Reading a Helical Binding Surface: A Minibinder on a Listeria KilAC-Domain Protein

The surface covered by this binder is mostly helical. Two stretches of target helix supply a greasy patch of leucine, isoleucine and tyrosine, and charged residues surround it: lysines in some places, glutamates and an aspartate in others. A good partner must therefore bury oily side chains in the middle and match charges around the rim.

The target is a phage antirepressor KilAC domain-containing protein from Listeria, and the sequence shown may be one domain of it. Both the structures and the outcomes below are computed, not measured, so whether any of these designs really binds is unknown.

Target sequence: MLENEVKTQTIAEYEPKVSYYDQILKSPGLITVTQIATDYDLTAHKLNKILYEEQVQHKVGGQWILYKKHMNLGLTKSETVSIVHSNGRLGTKVNTKWTQKGRLFIHEILENVGIQAVIDKDI
Starting binder, a 67-residue minibinder: QERIRRVKKLLRRALRDFFSPQNAYGADSVDAFLKRVRRRNPAAGRFYEAEYRYIEYLIELLRELQQ

Computed backbone of the complex, before any changes:
Amino acid sequence: MLENEVKTQTIAEYEPKVSYYDQILKSPGLITVTQIATDYDLTAHKLNKILYEEQVQHKVGGQWILYKKHMNLGLTKSETVSIVHSNGRLGTKVNTKWTQKGRLFIHEILENVGIQAVIDKDI
Amino acid sequence: QERIRRVKKLLRRALRDFFSPQNAYGADSVDAFLKRVRRRNPAAGRFYEAEYRYIEYLIELLRELQQ
């Protein structure tokens, strides 16, 4: 590892030698799929595709929905928001956020397919 | 290598179980969670504080095994 690269990462945003498990432990709350994807240098689109391929979720009516075997395990929480359709009609949209338990679940899936969190990459 | 896998399994299980009740207490952080559960139920507070220390131990053990 280049010395300057390590110093820059440590100064900017990286605490030395913490694992992703420690990050999960210390960050309780809800997190979006976009925020999780960033931890692996992935787009939200790519992460959602991996979760689809790994039989975690499928798309119904424009929304990602967990398969039944993953429901009610505390992995996600749904947030209903009001929207205005292009024709002016009022409607609702369900936004899904992930719990830290769900973040842990995704981490395991990504490790099993060979994708490491940026913070866990070794020298 | 087998010890690393074992420790990861224990750690994932402990983290999963630790986070399961936080939704019931409406906590935004681990510190807020521990303070709320201790206030509402001191015995449960002692339990979750011990679980938090156990998790920290497993994280450190994993770091040492991976050196």
């Amino acid at each position: 590892m280049l010395e300057n690269e390590v110093k820059t990462q440590t100064i900017a945003e990286y605490e030395p030698k913490v694992s992703y498990y420690d990050q999960i432990l210390k960050s309780p709350g809800l997190i979006t799929v976009t925020q999780i994807a960033t931890d692996y240098d992935l787009t939200a689109h790519k992460l959602n595709k991996i979760l689809y391929e790994e039989q975690v979720q499928h798309k119904v009516g424009g929304q990602w929905i967990l398969y039944k075997k993953h429901m009610n395990l505390g992995l996600t929480k749904s947030e209903t928001v009001s929207i205005v359709h292009s024709n002016g009609r009022l409607g609702t949209k369900v936004n899904t956020k992930w719990t830290q338990k769900g973040r842990l679940f995704i981490h395991e899936i990504l490790e099993n397919v060979g994708i490491q969190a940026v913070i866990d990459k070794d020298i | 290598q087998e010890r690393i896998r074992r420790v990861k399994k224990l750690l994932r299980r402990a983290l999963r179980d630790f986070f399961s009740p936080q939704n019931a207490y409406g906590a935004d952080s681990v510190d807020a969670f521990l303070k709320r559960v201790r206030r509402r139920n001191p015995a449960a507070g002692r339990f979750y504080e011990a679980e938090y220390r156990y998790i920290e131990y497993l994280i450190e053990l994993l770091r040492e095994l991976q050196q």

In the starting model, binder helices 1 and 3 do most of the work. Leu11, Leu15, Phe18 and Phe19 on helix 1, with Tyr52, Ile55, Ile59 and Leu62 on helix 3, cover the target's greasy patch, chiefly Tyr21 and Leu25. Polar and charged binder residues reach the rim. Each mutant below is compared with the reference, meaning the best design so far.

Problem: Three mutations are made together: arginine 12 to asparagine and phenylalanine 19 to glutamate on helix 1, and isoleucine 59 to glutamate on helix 3. Can this surface accept them?

Solution: The calculation strongly disfavors the mutant, and the reference stays. Arg12 had paired with target Glu108 and lain against Tyr21, Phe19 had covered Ile24, Leu25 and Gln100, and Ile59 had sat on Tyr21 and Asp22. The mutant's placement is too uncertain to read new contacts. Putting two acidic groups where oily ones were buried is a likely cause, though the three mutations cannot be separated.

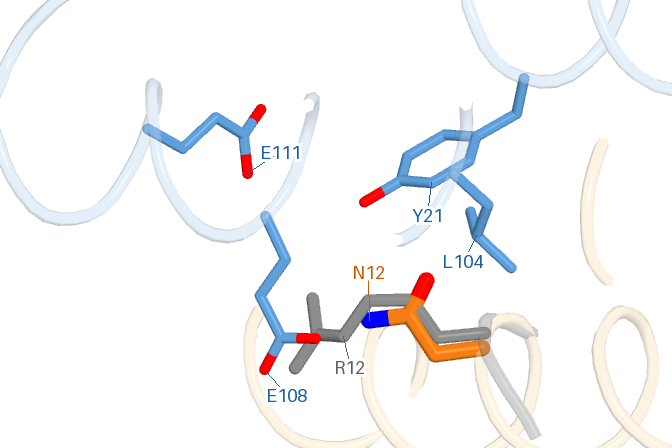
Arginine 12 to asparagine, laid onto the earlier design's pose, with the old side chain gray, the new one orange, and target Tyr21, Leu104, Glu108 and Glu111 blue. Each close-up shows one of several predicted models, with close polar atoms joined by dashes; the text counts only contacts that most of the models share.

Problem: Leucine 11 to phenylalanine, on helix 1, keeps the side chain oily but makes it larger. Is there space?

Solution: Computed binding goes down by a large margin, so the reference is kept. Leu11 rests on target Tyr21, and the model gives no trustworthy position for its replacement. The added bulk probably fits poorly in a contact already filled by leucine.

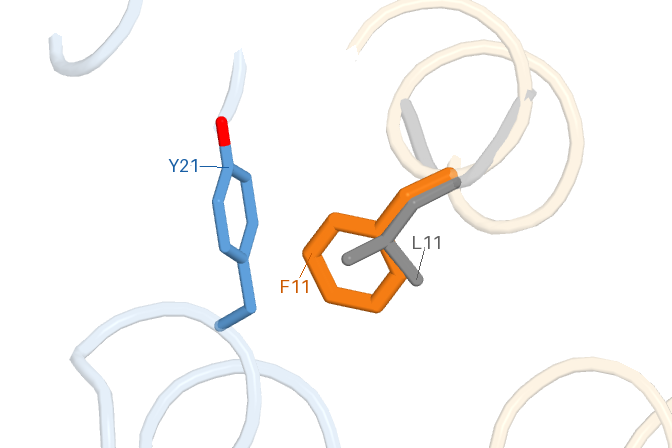
Leucine 11 to phenylalanine, laid onto the earlier design's pose, beside target Tyr21.

Problem: Serine 29 to isoleucine changes a loop at the edge of the interface. Does an oily residue help there?

Solution: No: this is a large predicted loss, and the mutation is dropped. Ser29 makes only slight contact with target Pro28, and the mutant's pose is unreliable. So little contact at the start does not explain so big a drop.

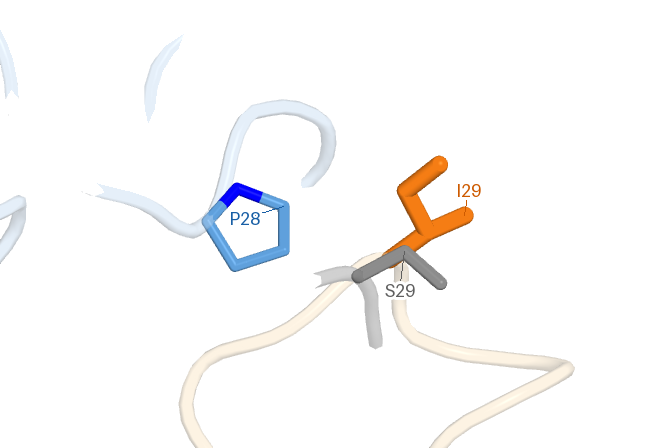
Serine 29 to isoleucine, laid onto the earlier design's pose, near target Pro28.

Problem: Leucine 15 to histidine places a more polar ring in the middle of helix 1's binding face. How does the patch respond?

Solution: The mutant ranks far worse, leaving the reference unchanged. Leu15 is buried against target Tyr21, Leu25 and Leu104, and no dependable pose shows what His15 would touch. A polar side chain is probably a poor match for such oily neighbors.

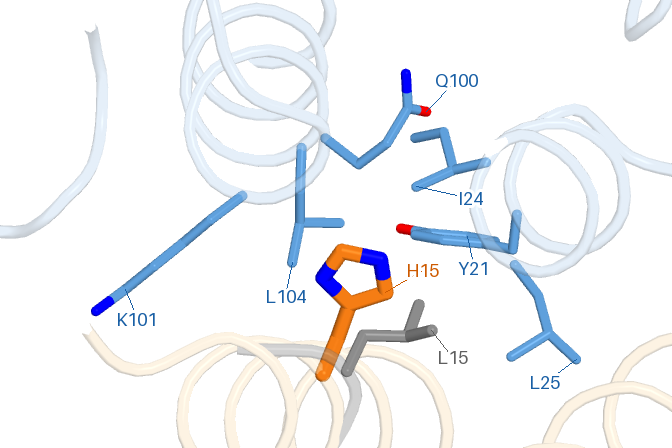
Leucine 15 to histidine, laid onto the earlier design's pose, among target Tyr21, Ile24, Leu25, Gln100, Lys101 and Leu104.

Problem: Helix 1 takes three mutations at once: lysine 8 to proline, phenylalanine 18 to valine and serine 20 to threonine. What becomes of computed binding?

Solution: It falls steeply, and none of the three is carried forward. Lys8 had formed a salt bridge with target Glu111, Phe18 had covered Leu25, and Ser20 had hydrogen-bonded to Lys101. The new arrangement cannot be read with confidence. Proline tends to disrupt helices and carries no charge to pair with Glu111, which may contribute, but the mutations were not tested apart.

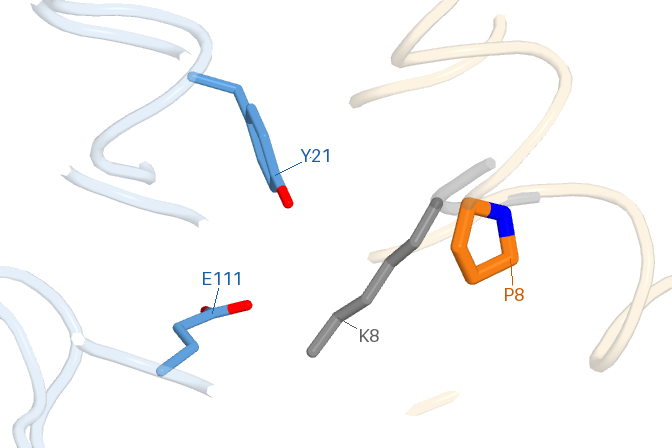
Lysine 8 to proline, laid onto the earlier design's pose, with target Tyr21 and Glu111.

Problem: Three polar or charged residues become oily: asparagine 23 to leucine on helix 1, and glutamate 56 to isoleucine and arginine 63 to leucine on helix 3. Is more grease better?

Solution: The calculation disfavors this mutant heavily, and the reference stands. Asn23 had hydrogen-bonded to target Lys77, while Glu56 and Arg63 had made only light contact with Leu25 and Lys17. The model is unsure where the changed binder sits. Losing polar groups at the rim may hurt, but no single mutation can be blamed.

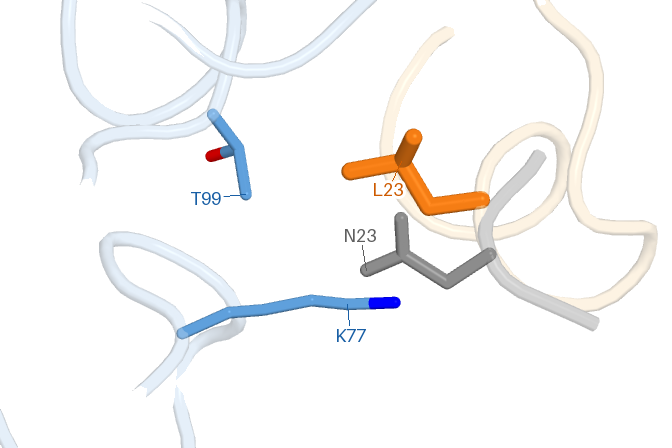
Asparagine 23 to leucine, laid onto the earlier design's pose, near target Lys77 and Thr99.

Problem: Lysine 8 to glutamine and leucine 15 to phenylalanine on helix 1 are combined with valine 30 to isoleucine on helix 2. Do these gentler swaps work?

Solution: The mutant ranks worse, so the reference remains. Lys8 had its salt bridge with target Glu111, Leu15 its place against Tyr21, Leu25 and Leu104, and Val30 a faint touch on Leu25. Replacement contacts are too uncertain to describe. Glutamine is uncharged and cannot keep the salt bridge, one plausible part of the loss.

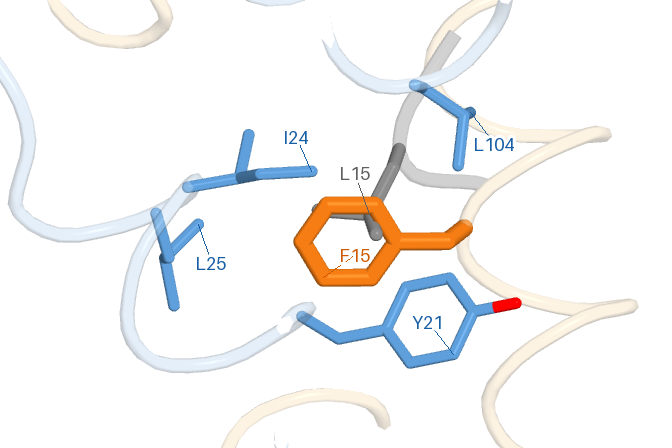
Leucine 15 to phenylalanine, with target Tyr21, Ile24, Leu25 and Leu104.

Problem: Glutamate 56 to histidine, on helix 3, removes a negative charge at the margin of the interface. Does it matter?

Solution: It does, with a plain predicted loss, and Glu56 is retained. In the reference this residue only grazes target Leu25, and the mutant has no reliable pose. The contacts leave the result unexplained.

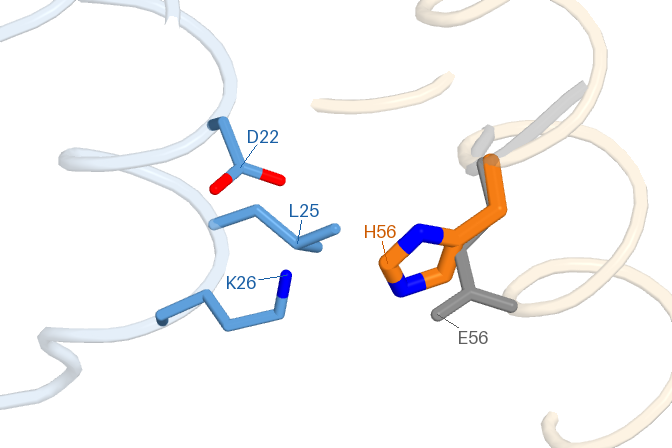
Glutamate 56 to histidine, laid onto the earlier design's pose, near target Asp22, Leu25 and Lys26.

Problem: Isoleucine 55 to tryptophan puts a much larger oily side chain on helix 3. Can it cover more of the patch?

Solution: Computed binding goes down, and the reference is unchanged. Ile55 lies against target Leu25, whereas Trp55 has no contact that can be trusted. Tryptophan's size is the likely difficulty, since its oily character would otherwise suit Leu25.

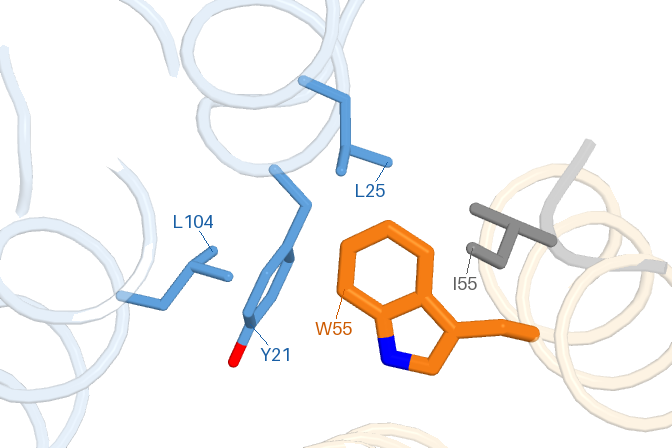
Isoleucine 55 to tryptophan, with target Tyr21, Leu25 and Leu104.

Problem: Arginine 16 to asparagine, on helix 1, exchanges a long, positively charged side chain for a short, neutral one. Which does the target prefer?

Solution: The mutant is favored by the calculation and becomes the new reference. Both Arg16 and Asn16 lie against target Lys101, but arginine and lysine are both positive, so removing that repulsion probably helps. Elsewhere, binder Gln22 gains a hydrogen bond to target Gln100.

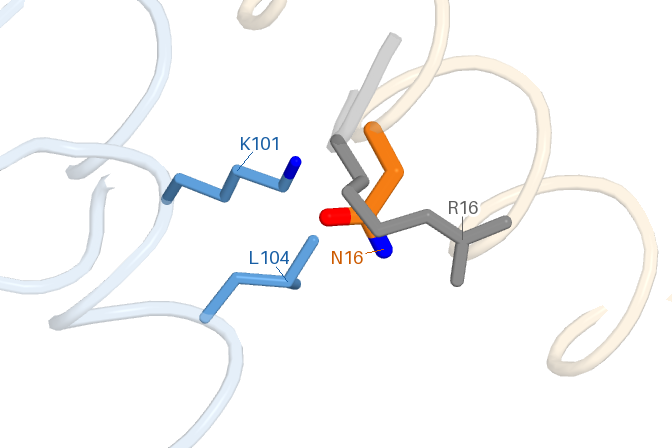
Arginine 16 to asparagine, with target Lys101 and Leu104.

Problem: On this new reference, arginine 12 to proline and asparagine 23 to histidine on helix 1 join valine 30 to leucine on helix 2. Do they improve it?

Solution: They rank worse as a group and are discarded. Arg12 now hydrogen-bonds to target Tyr21 and pairs with Glu111; Pro12 instead lies against Tyr21 and Glu108. His23 no longer touches Lys77, Leu30 has a weaker hold on Leu25 than Val30 had, and Gln22 loses its bond to Gln100. Proline's poor fit within a helix may contribute, but the shares cannot be divided.

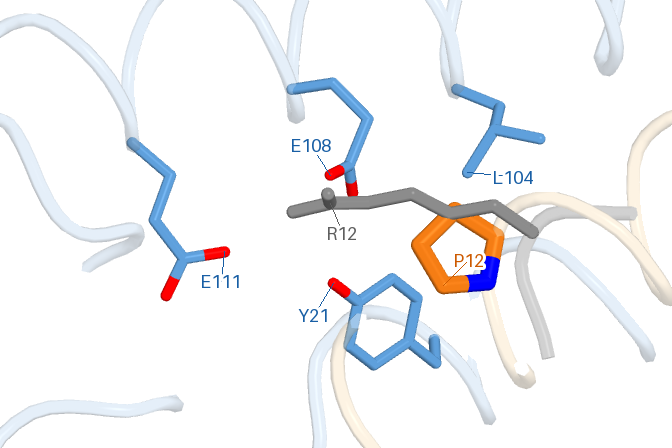
Arginine 12 to proline, with target Tyr21, Leu104, Glu108 and Glu111.

Problem: Arginine 63 to aspartate, on helix 3, reverses a charge close to the target's Lys17. Does the opposite charge pay off?

Solution: It brings a large predicted loss, and Arg63 stays. Arg63 had lain along target Lys17 and hydrogen-bonded to its backbone; the mutant offers no dependable pose. Aspartate is much shorter, so it probably cannot replace that reach, even with a charge that suits lysine.

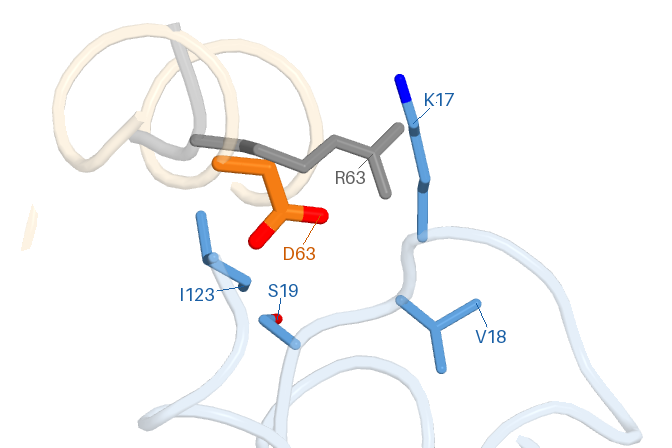
Arginine 63 to aspartate, laid onto the earlier design's pose, near target Lys17, Val18, Ser19 and Ile123.

Problem: Serine 20 to tyrosine, on helix 1, turns a small polar residue into a large aromatic one. Does it find a partner?

Solution: The mutant is disfavored, leaving the reference in place. Ser20 hydrogen-bonds to target Lys101, but Tyr20 makes no lasting contact with the target, and Gln22 loses its bond to Gln100. The bulkier ring probably fits less well in this spot.

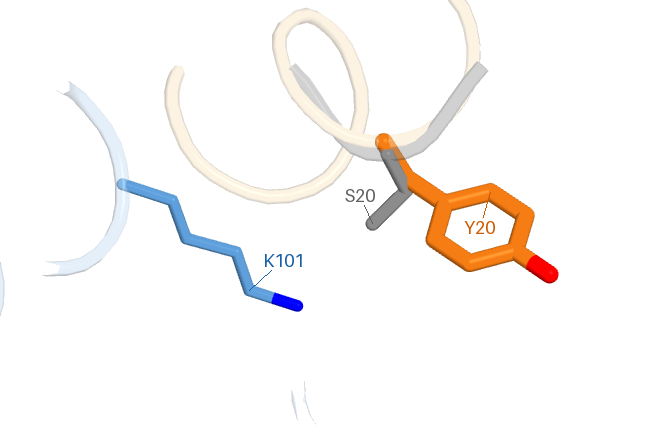
Serine 20 to tyrosine, with target Lys101.

Problem: Asparagine 16 to tyrosine revisits a helix 1 position already changed once. Will a larger side chain earn more?

Solution: Computed binding goes down despite the new contacts, and Asn16 is kept. Asn16 touches target Lys101; Tyr16 touches Lys101, Leu104 and Phe105 and hydrogen-bonds to Glu108. In exchange, Phe19 comes away from Leu25 and Gln22 from Gln100. The larger residue may disturb its neighbors, so local gains need not improve the whole.

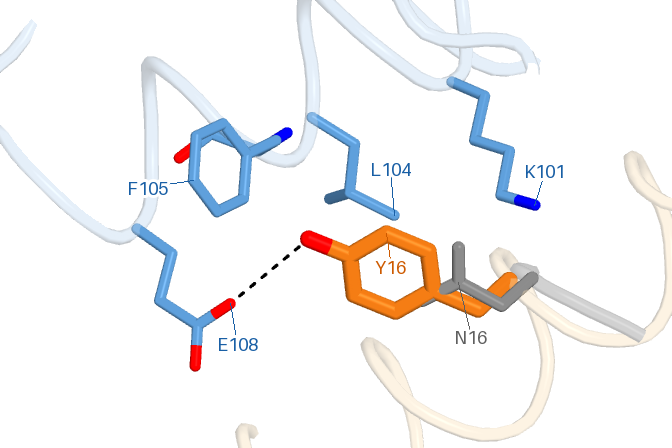
Asparagine 16 to tyrosine, with target Lys101, Leu104, Phe105 and Glu108.

Problem: Asparagine 16 to threonine tries a small, neutral side chain at the same position. Is it equivalent?

Solution: It ranks worse, and the reference holds. Thr16 has only slight contact with target Lys101 and Leu104, where Asn16 sat firmly on Lys101. Arg12 also loses its links to Tyr21 and Glu111, and Gln22 its bond to Gln100. Being neutral is evidently not enough here; asparagine's more polar side chain may suit Lys101 better.

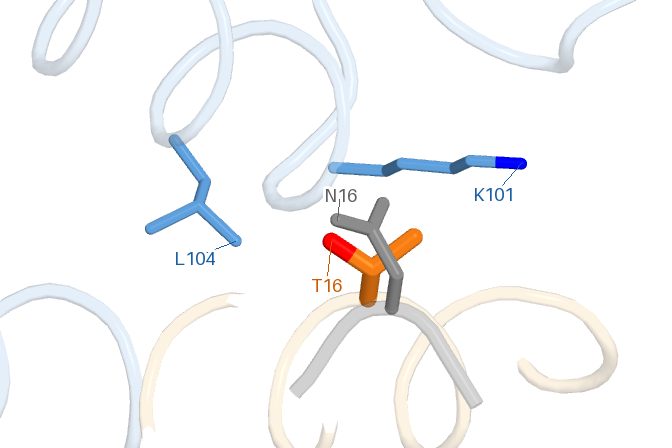
Asparagine 16 to threonine, with target Lys101 and Leu104.

Problem: Phenylalanine 19 to leucine, on helix 1, keeps an oily side chain but gives up the aromatic ring. Is the ring needed?

Solution: Apparently not: the mutant ranks better and becomes the reference. Phe19 had touched target Ile24, Leu25, Gln100 and Lys101, while Leu19 keeps only the last two. Gln22 also loses its bond to Gln100, and Val30 its contact with Leu25. The contacts would suggest a loss, so they do not explain the gain.

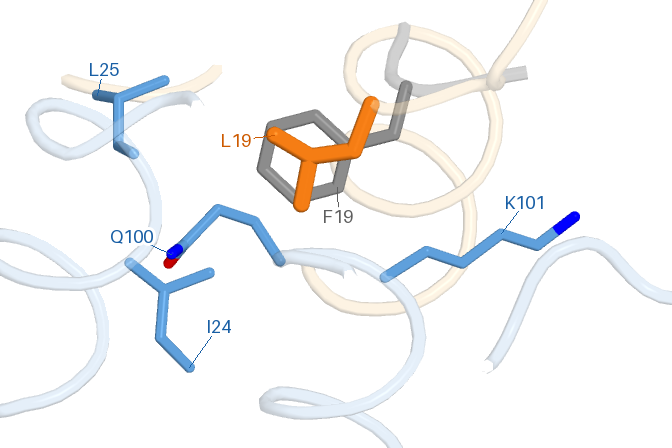
Phenylalanine 19 to leucine, with target Ile24, Leu25, Gln100 and Lys101.

Problem: Arginine 12 to valine and asparagine 23 to glutamate on helix 1 are joined by glutamine 66 to arginine on helix 3. How does this redistribution of charge fare?

Solution: It is strongly favored, a large predicted gain, and all three mutations enter the reference. Arg12 had paired with target Glu108; Val12 lies against Leu104 and Glu108 instead. Glu23 forms a salt bridge with Lys77 and touches Thr99, and Arg66 forms one with Glu111, where neither predecessor had a steady contact. Lys8 now pairs with Glu108, and Arg63 reaches Ile123. Opposite charges meeting at the rim probably help, though the gain belongs to the set.

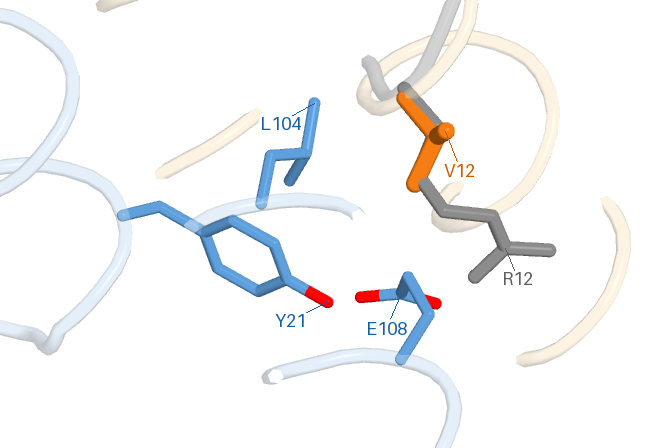
Arginine 12 to valine, with target Tyr21, Leu104 and Glu108.

This last mutant is the best design overall and ranks far better than the start. It carries Val12, Asn16, Leu19, Glu23 and Arg66.

Final binder: QERIRRVKKLLVRALNDFLSPQEAYGADSVDAFLKRVRRRNPAAGRFYEAEYRYIEYLIELLRELRQ

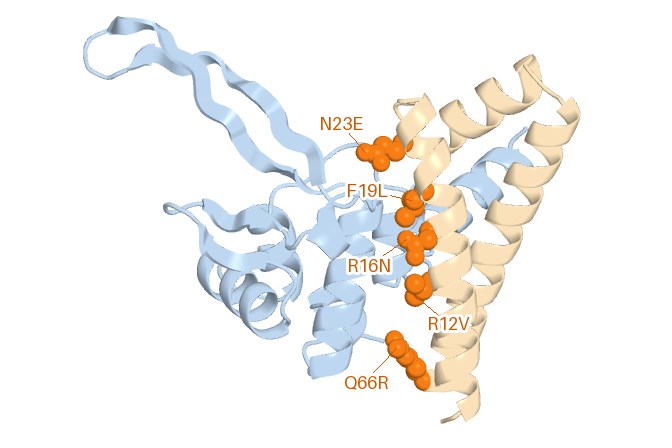
The whole final complex, with the target pale blue, the binder pale orange, and the side chains that differ from the start shown as orange spheres.

What does this target want from a binder? The predictions favor an oily core of fitted size. Leu11, Leu15 and Phe18 on helix 1, with Tyr52, Ile55, Ile59 and Leu62 on helix 3, cover target Tyr21 and Leu25. Phenylalanine at 11, histidine at 15 and tryptophan at 55 each rank worse alone, so avoid extra bulk at 11 and 55 and polarity at 15. At 19, leucine is preferred to phenylalanine.

Around the rim, the charge should oppose the target's. Lys8 and Arg66 suit Glu108 and Glu111, and Glu23 suits Lys77, although 23 and 66 improved only in company with Val12. Near Lys101, the predictions favor asparagine at 16 over arginine, tyrosine or threonine, and serine at 20 over tyrosine. Arg63 is worth keeping for its reach along Lys17, even though both are positive.

Finally, proline within helix 1 appeared only in losing combinations, so caution is sensible rather than proven. Ser29 and Glu56 touch little, yet the single mutations tried there are disfavored: a quiet position is not necessarily a free one.